Our target was a helix-turn-helix protein from Alphaproteobacteria, or possibly one domain of it. Its binding site was largely helical, with a nonpolar patch bordered by positive charges.

The target sequence: MLTAKQIRAARALLGWSQADLATVTKLSVPTIKRMEGPRGPDSSTAANVAAVQRALEDADVQFIAEGELSPDGGVGVRLRKEKPNAV

The starting minibinder, 68 residues long: SGESPQAIADDVRELFELSGLRSIARAEQVVDEAIARVDAEGASDGEKREAKRQLRQLLAEQKERILS

Predicted starting complex, target first:
């Protein structure tokens, strides 16, 4: 499940504002703020959470599942290593 | 309801905590972009200065982690 911390970190990695994410997902800025707030994505519909996750993944963000890279079970984010170059 | 300078700094803190960012150049790019976004906000000069101080500290700490 996507977390508020992962959304905030993904935006910082991409250099995106909350308004940029709202525009890409066609959601309102207050909706993005709620997903990043204390209740996290659980404060939103599954459709809205999926739209946010899809938009970030389409921008080459990779979300790291709980426990996948950390023995403490923490979650993470990174950019995919593939950067196609025009040859 | 825009992004406050403190929120911008907090987002970079979350990124550095959650990612295995190992490139000094990438970390510098992230912080430089965040500083530019802080300066673009309509917040007070004090709020901007404090957020930028935090961002520069975060960068220094991240560089230390990368270099060991």
């Amino acid at each position: 499940m996507l977390t508020a911390k992962q959304i905030r970190a993904a935006r910082a990695l991409l250099g995106w504002s909350q308004a940029d994410l709202a525009t890409v997902t066609k959601l309102s800025v207050p909706t993005i703020k709620r997903m990043e707030g204390p209740r996290g994505p659980d404060s939103s519909t599954a459709a809205n959470v999926a739209a946010v996750q899809r938009a970030l993944e389409d921008a080459d963000v990779q979300f790291i599942a709980e426990g996948e890279l950390s023995p403490d079970g923490g979650v993470g984010v990174r950019l995919r290593k593939e950067k196609p170059n025009a040859v | 309801s825009g992004e406050s300078p403190q929120a911008i700094a907090d987002d970079v803190r979350e990124l550095f905590e959650l990612s295995g960012l190992r490139s000094i150049a990438r970390a510098e790019q992230v912080v430089d972009e965040a500083i530019a976004r802080v300066d673009a906000e309509g917040a007070s000069d004090g709020e901007k200065r404090e957020a930028k101080r935090q961002l520069r500290q975060l960068l220094a700490e991240q560089k230390e982690r990368i270099l060991s």

The binder's first helix laid Leu15 and Leu18 across the patch around target Ala9, while its Glu3 and Asp11 paired with target arginines. Every structure and effect on binding here came from computation, with nothing measured by experiment. We compared each mutant with the template, meaning the best design so far.

## Position 3

In simulations, the mutant with leucine in place of Glu3 was predicted to bind far less favorably than the template. From the binder's opening loop, glutamate had formed a salt bridge with target Arg11 and a hydrogen bond to the backbone of target Gln18. Leucine's side chain could supply neither, probably explaining why no reliable pose emerged.

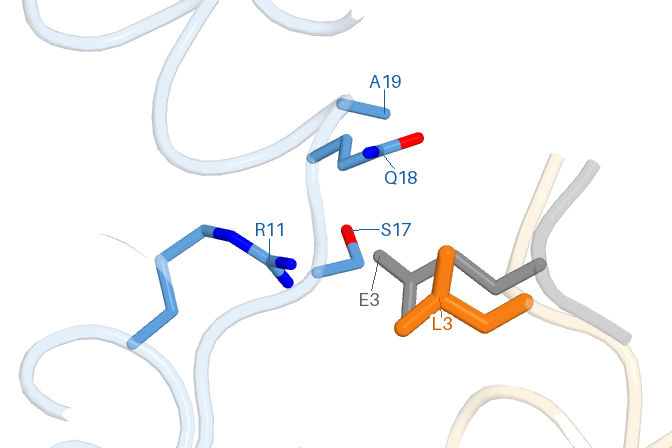
Leucine (new, orange) in place of Glu3 (old, gray), with target Arg11, Ser17 and Gln18 (blue). Each close-up shows one of several predicted models, with close polar atoms joined by dashes; the text goes by what most predictions agree on, which may be fewer bonds.

## Positions 15 and 18

Judged against the template, valine in place of Leu15 plus arginine in place of Leu18 greatly diminished predicted binding. Valine lost target Ala12, arginine left target Lys5, Gln6 and Ala9 for Gly74, and the binder shifted. Neither mutation could be blamed alone.

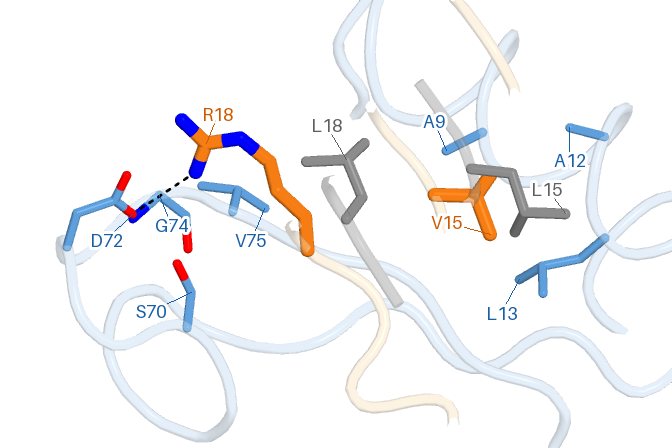
Valine and arginine in place of Leu15 and Leu18, with target Ala9, Leu13 and Gly74.

## Position 1

With glutamine in place of Ser1, the modelled complex was about as stable as before. Serine had only grazed target Lys33, and glutamine merely brushed it and target Ser17 and Ala19. We kept serine.

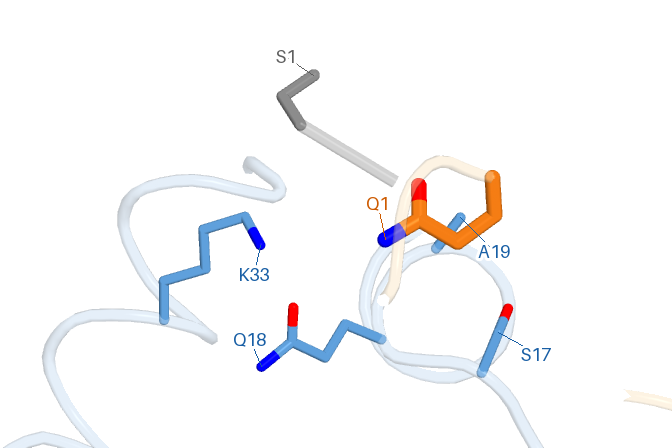
Glutamine in place of Ser1, old binder overlaid on the new pose, near target Ser17 and Lys33.

## Position 11

Lysine in place of Asp11 left the template by far the better predicted binder. This first-helix aspartate had bridged target Arg8 and Arg11. Reversing its charge presumably turned attraction into repulsion, and the mutant could not be placed with confidence.

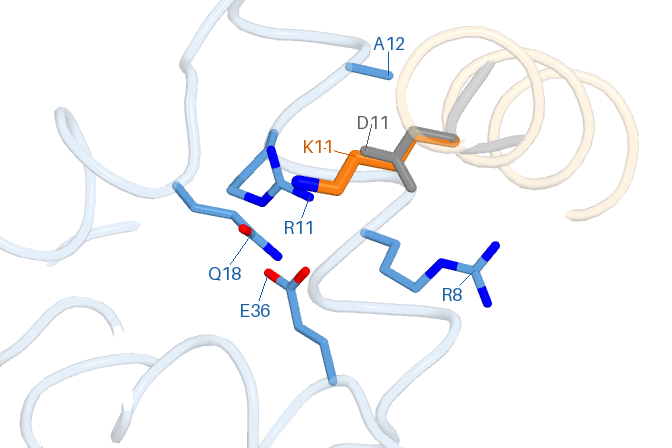
Lysine in place of Asp11, overlaid on the template's pose, with target Arg8 and Arg11.

## Position 15

Predicted binding with aspartate in place of Leu15 was sharply reduced. Leucine had rested against target Ala9, Ala12 and Leu13, whereas the mutant found no convincing pose. Burying a charge among those nonpolar side chains was probably too costly.

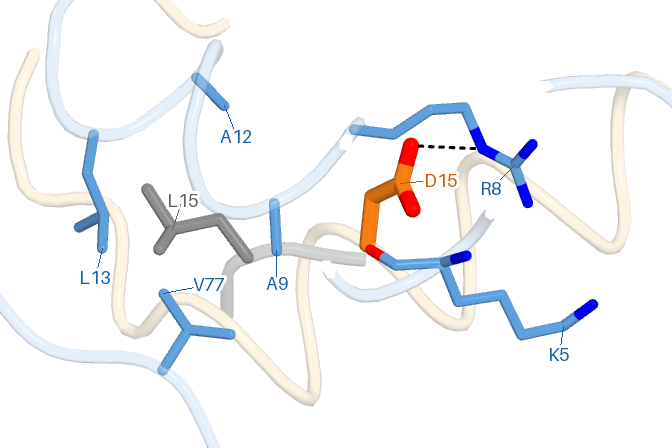
Aspartate in place of Leu15, with target Ala9, Ala12 and Leu13.

## Position 37

For asparagine in place of Arg37, computed binding went steeply downward. This second-helix arginine had sat near target Arg11, so removing a like charge might have seemed helpful. Yet the pose became uncertain, and the contacts did not explain why.

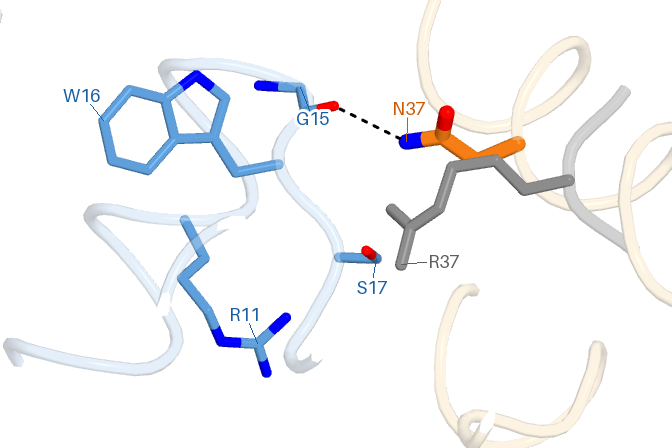
Asparagine in place of Arg37, with target Arg11 and Gly15.

## Position 37 again

The mutant with serine in place of Arg37 was computed to bind far less favorably than the template. Another small polar residue had removed the charge beside target Arg11, again leaving no dependable pose. Arginine apparently contributed something its contacts did not reveal.

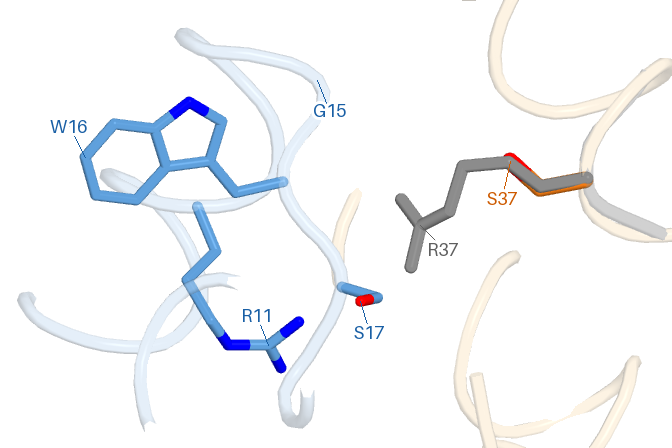
Serine in place of Arg37, overlaid on the template's pose, with target Arg11 and Gly15.

## Position 18

Compared with the template, valine in place of Leu18 diminished predicted binding. Leucine had spanned target Lys5, Gln6 and Ala9, but valine reached only Lys5. Although binder Val30 gained contact with target Leu13, the longer reach at position 18 seemed to matter more.

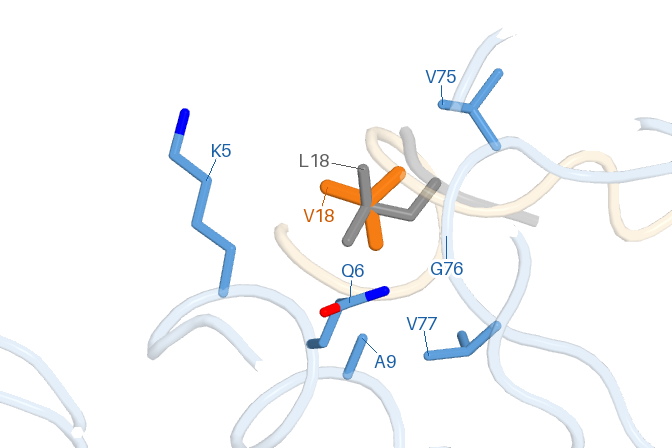
Valine in place of Leu18, with target Lys5, Gln6 and Ala9.

## Position 1 again

Given threonine in place of Ser1, the complex was expected to be about equally stable. Threonine made no lasting target contact, but serine's faint touch on target Lys33 had offered little to lose. The template stayed.

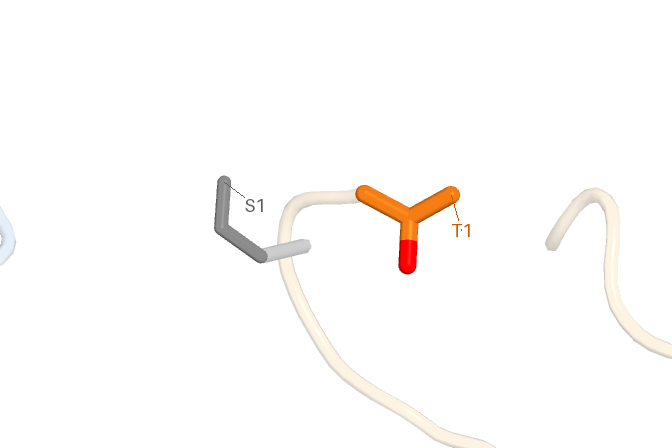
Threonine in place of Ser1, old binder overlaid on the new pose, with no target residue nearby.

## Positions 1 and 37

Tryptophan in place of Ser1 with methionine in place of Arg37 left the template much the stronger predicted binder. The old residues had lain near target Lys33 and Arg11, respectively, and the mutant had no trustworthy pose. That echoed the other Arg37 replacements, though tryptophan could have contributed.

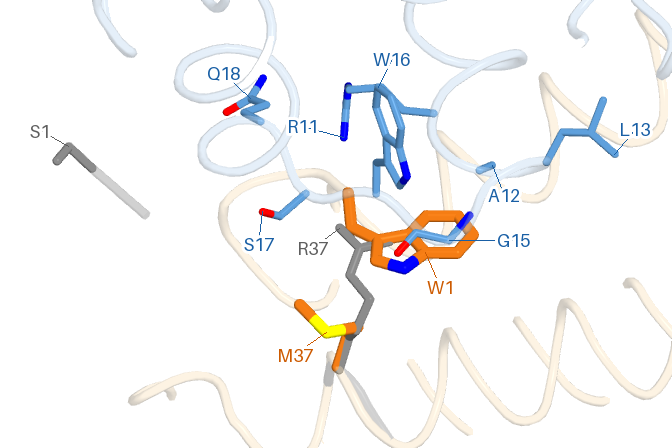
Tryptophan and methionine in place of Ser1 and Arg37, overlaid on the template's pose, with target Arg11, Gly15 and Gln18.

## Position 33

With serine in place of Glu33, predicted binding improved. Both residues only skimmed target Gly15 from the second helix, so local contacts offered no explanation. Elsewhere, binder Val30 met target Leu13 and binder Leu18 lost target Gln6, but that Val30 contact had appeared before without an improvement. This mutant became the template.

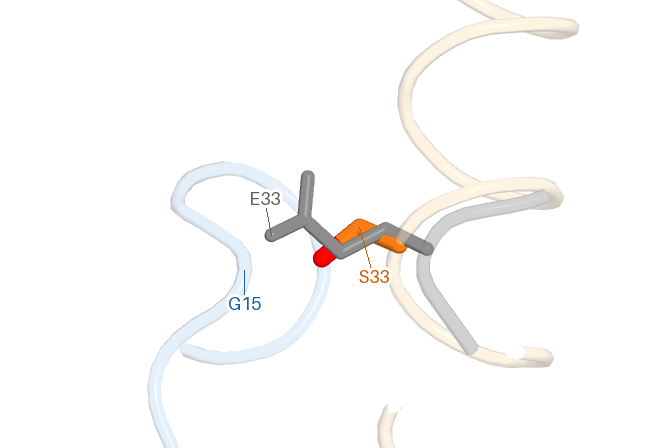
Serine in place of Glu33, with target Gly15.

## Position 26

Leucine in place of Arg26 moved computed binding in neither direction to any clear degree. Both packed against target Leu13 and Leu79, suggesting that this second-helix contact needed no charge. Target Arg8 also switched its salt bridge from binder Asp11 to Glu14. The template was unchanged.

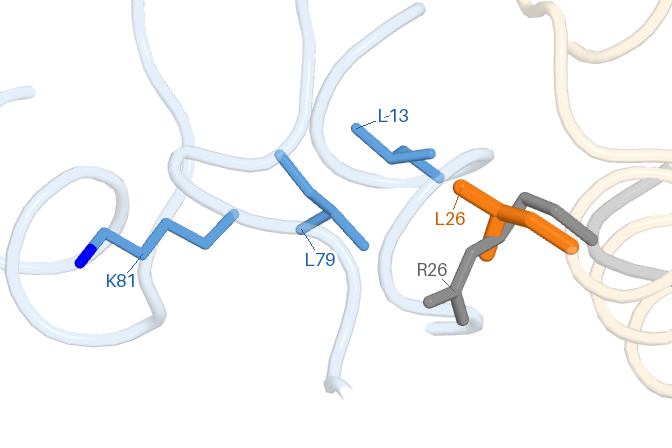
Leucine in place of Arg26, with target Leu13 and Leu79.

## Position 15 again

In simulations, the mutant with alanine in place of Leu15 was predicted to bind more favorably than the template. Alanine kept target Ala9 and Leu13 but gave up Ala12, while binder Leu18 traded target Val75 for Gln6, Ala9 and Gly76. A smaller nonpolar residue may have let the helix settle more snugly. We carried alanine forward alongside Ser33.

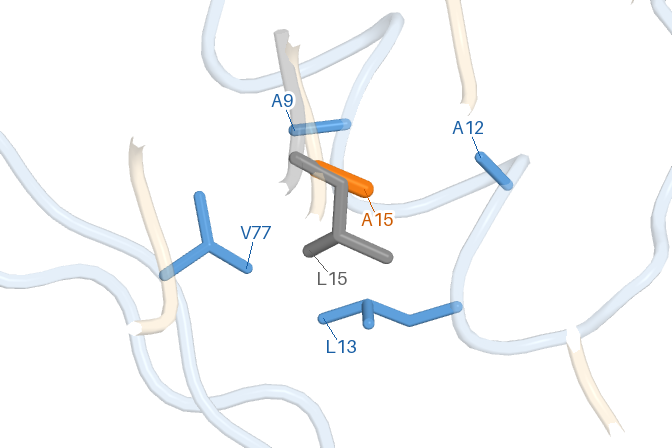
Alanine in place of Leu15, with target Ala9, Ala12 and Leu13.

## Position 12

Judged against that template, glutamate in place of Val12 greatly weakened predicted binding. Valine had scarcely reached target Ala12, whereas glutamate pressed against it. The closer contact probably pushed an unpaired charge onto a nonpolar surface.

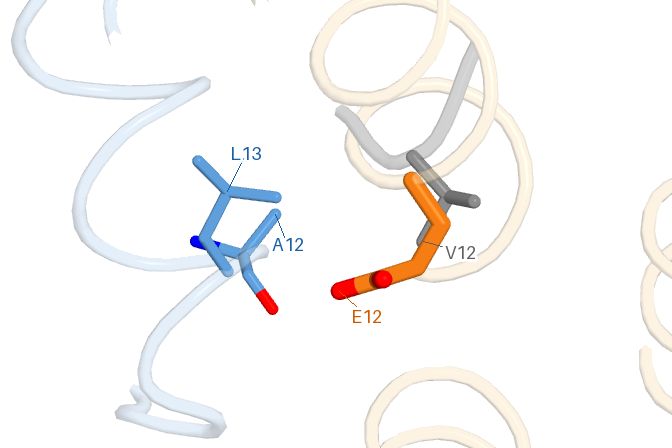
Glutamate in place of Val12, with target Ala12 and Leu13.

## Positions 14 and 15

Once the binder acquired aspartate in place of Glu14 and methionine in place of Ala15, the modelled complex was less stable. Aspartate preserved the packing against target Lys5 and the salt bridge with Arg8. Methionine added target Ala12, but binder Ser19 lost target Leu13. Renewed bulk at position 15 was a plausible cause, though neither mutation was tested alone.

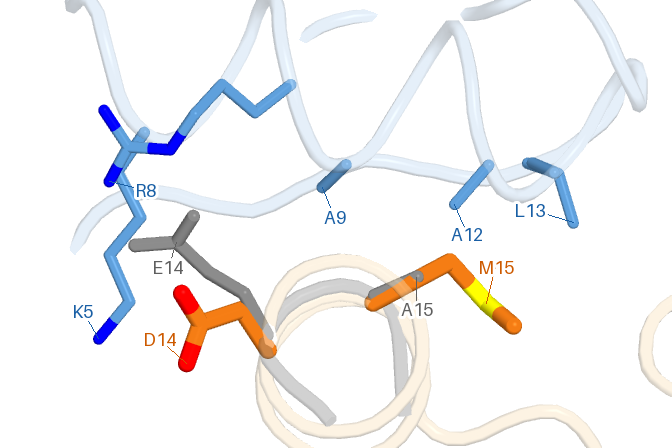
Aspartate and methionine in place of Glu14 and Ala15, with target Lys5, Arg8, Ala12 and Leu13.

## Positions 14 and 26

With leucine in place of both Glu14 and Arg26, the mutant was predicted to outperform the template. Leu14 kept target Lys5 and exchanged the salt bridge with target Arg8 for packing, perhaps along those residues' hydrocarbon stems. Position 26 moved from target Leu79 to Glu82, and binder Gly2 gained a backbone hydrogen bond to target Lys33. Leu26 alone had been neutral, which pointed toward Leu14, although that test used an earlier template. Both mutations were carried forward.

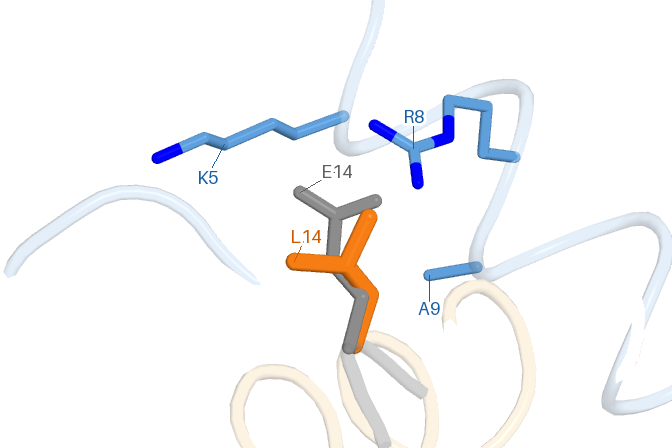
Leucine in place of Glu14, with target Lys5, Arg8 and Ala9.

## Back to position 1

Predicted binding with phenylalanine in place of Ser1 was reduced. Serine had lightly touched target Val29 and Lys33, while the ring packed against both and Pro30. That added contact did not explain the loss, and we kept serine.

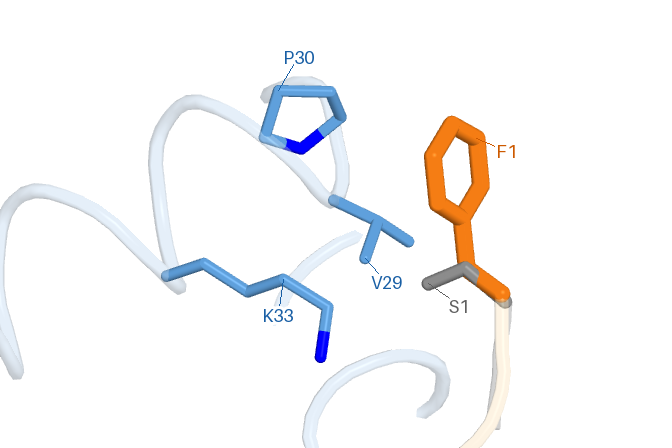
Phenylalanine in place of Ser1, with target Val29, Pro30 and Lys33.

## Positions 14 and 37

Arginine in place of Leu14 with asparagine in place of Arg37 sent computed binding sharply downward. Arg14 retained target Lys5 but set a like charge beside target Arg8, where leucine had packed. Asn37 removed the charge near target Arg11 and hydrogen-bonded to the backbone of target Gly15. Repulsion at position 14 may have hurt, but Asn37 alone had already fared badly.

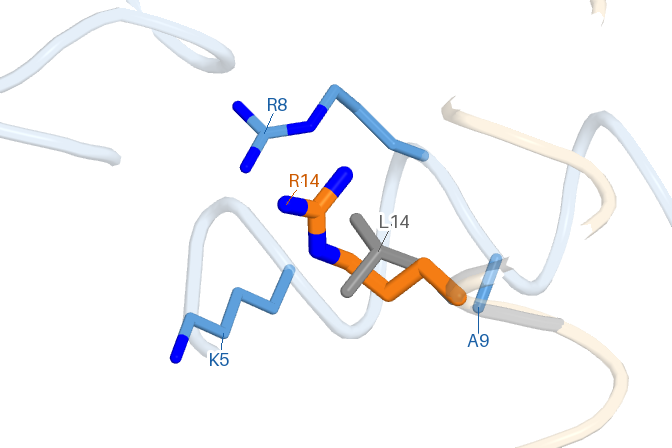
Arginine in place of Leu14, with target Lys5, Arg8 and Ala9.

## The overall picture

The best design carried leucine in place of Glu14, alanine in place of Leu15, leucine in place of Arg26 and serine in place of Glu33. Its interface was confidently modelled, and its predicted binding ranked far above the start.

Its sequence: SGESPQAIADDVRLAFELSGLRSIALAEQVVDSAIARVDAEGASDGEKREAKRQLRQLLAEQKERILS

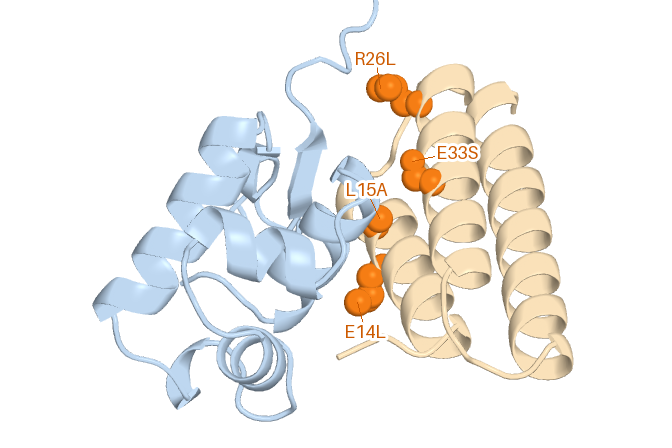
The final complex, target pale blue and binder pale orange, with side chains that differ from the start as orange spheres.

So what did this target want? The predictions favored acidic residues at binder positions 3 and 11, facing target Arg11 and Arg8. Along the first helix they favored nonpolar side chains sized to fit: probably leucine at 14 against target Lys5 and Arg8, alanine at 15 against target Ala9 and Leu13, and leucine at 18 reaching target Gln6 and Ala9. They also preferred binder Arg37 and Ser33, for unclear reasons, and accepted arginine or leucine at 26.

They disfavored negative charge at binder positions 12 and 15, positive charge at 11 and possibly 14, a shorter side chain at 18, and an aromatic ring at position 1, where a modest polar residue sufficed.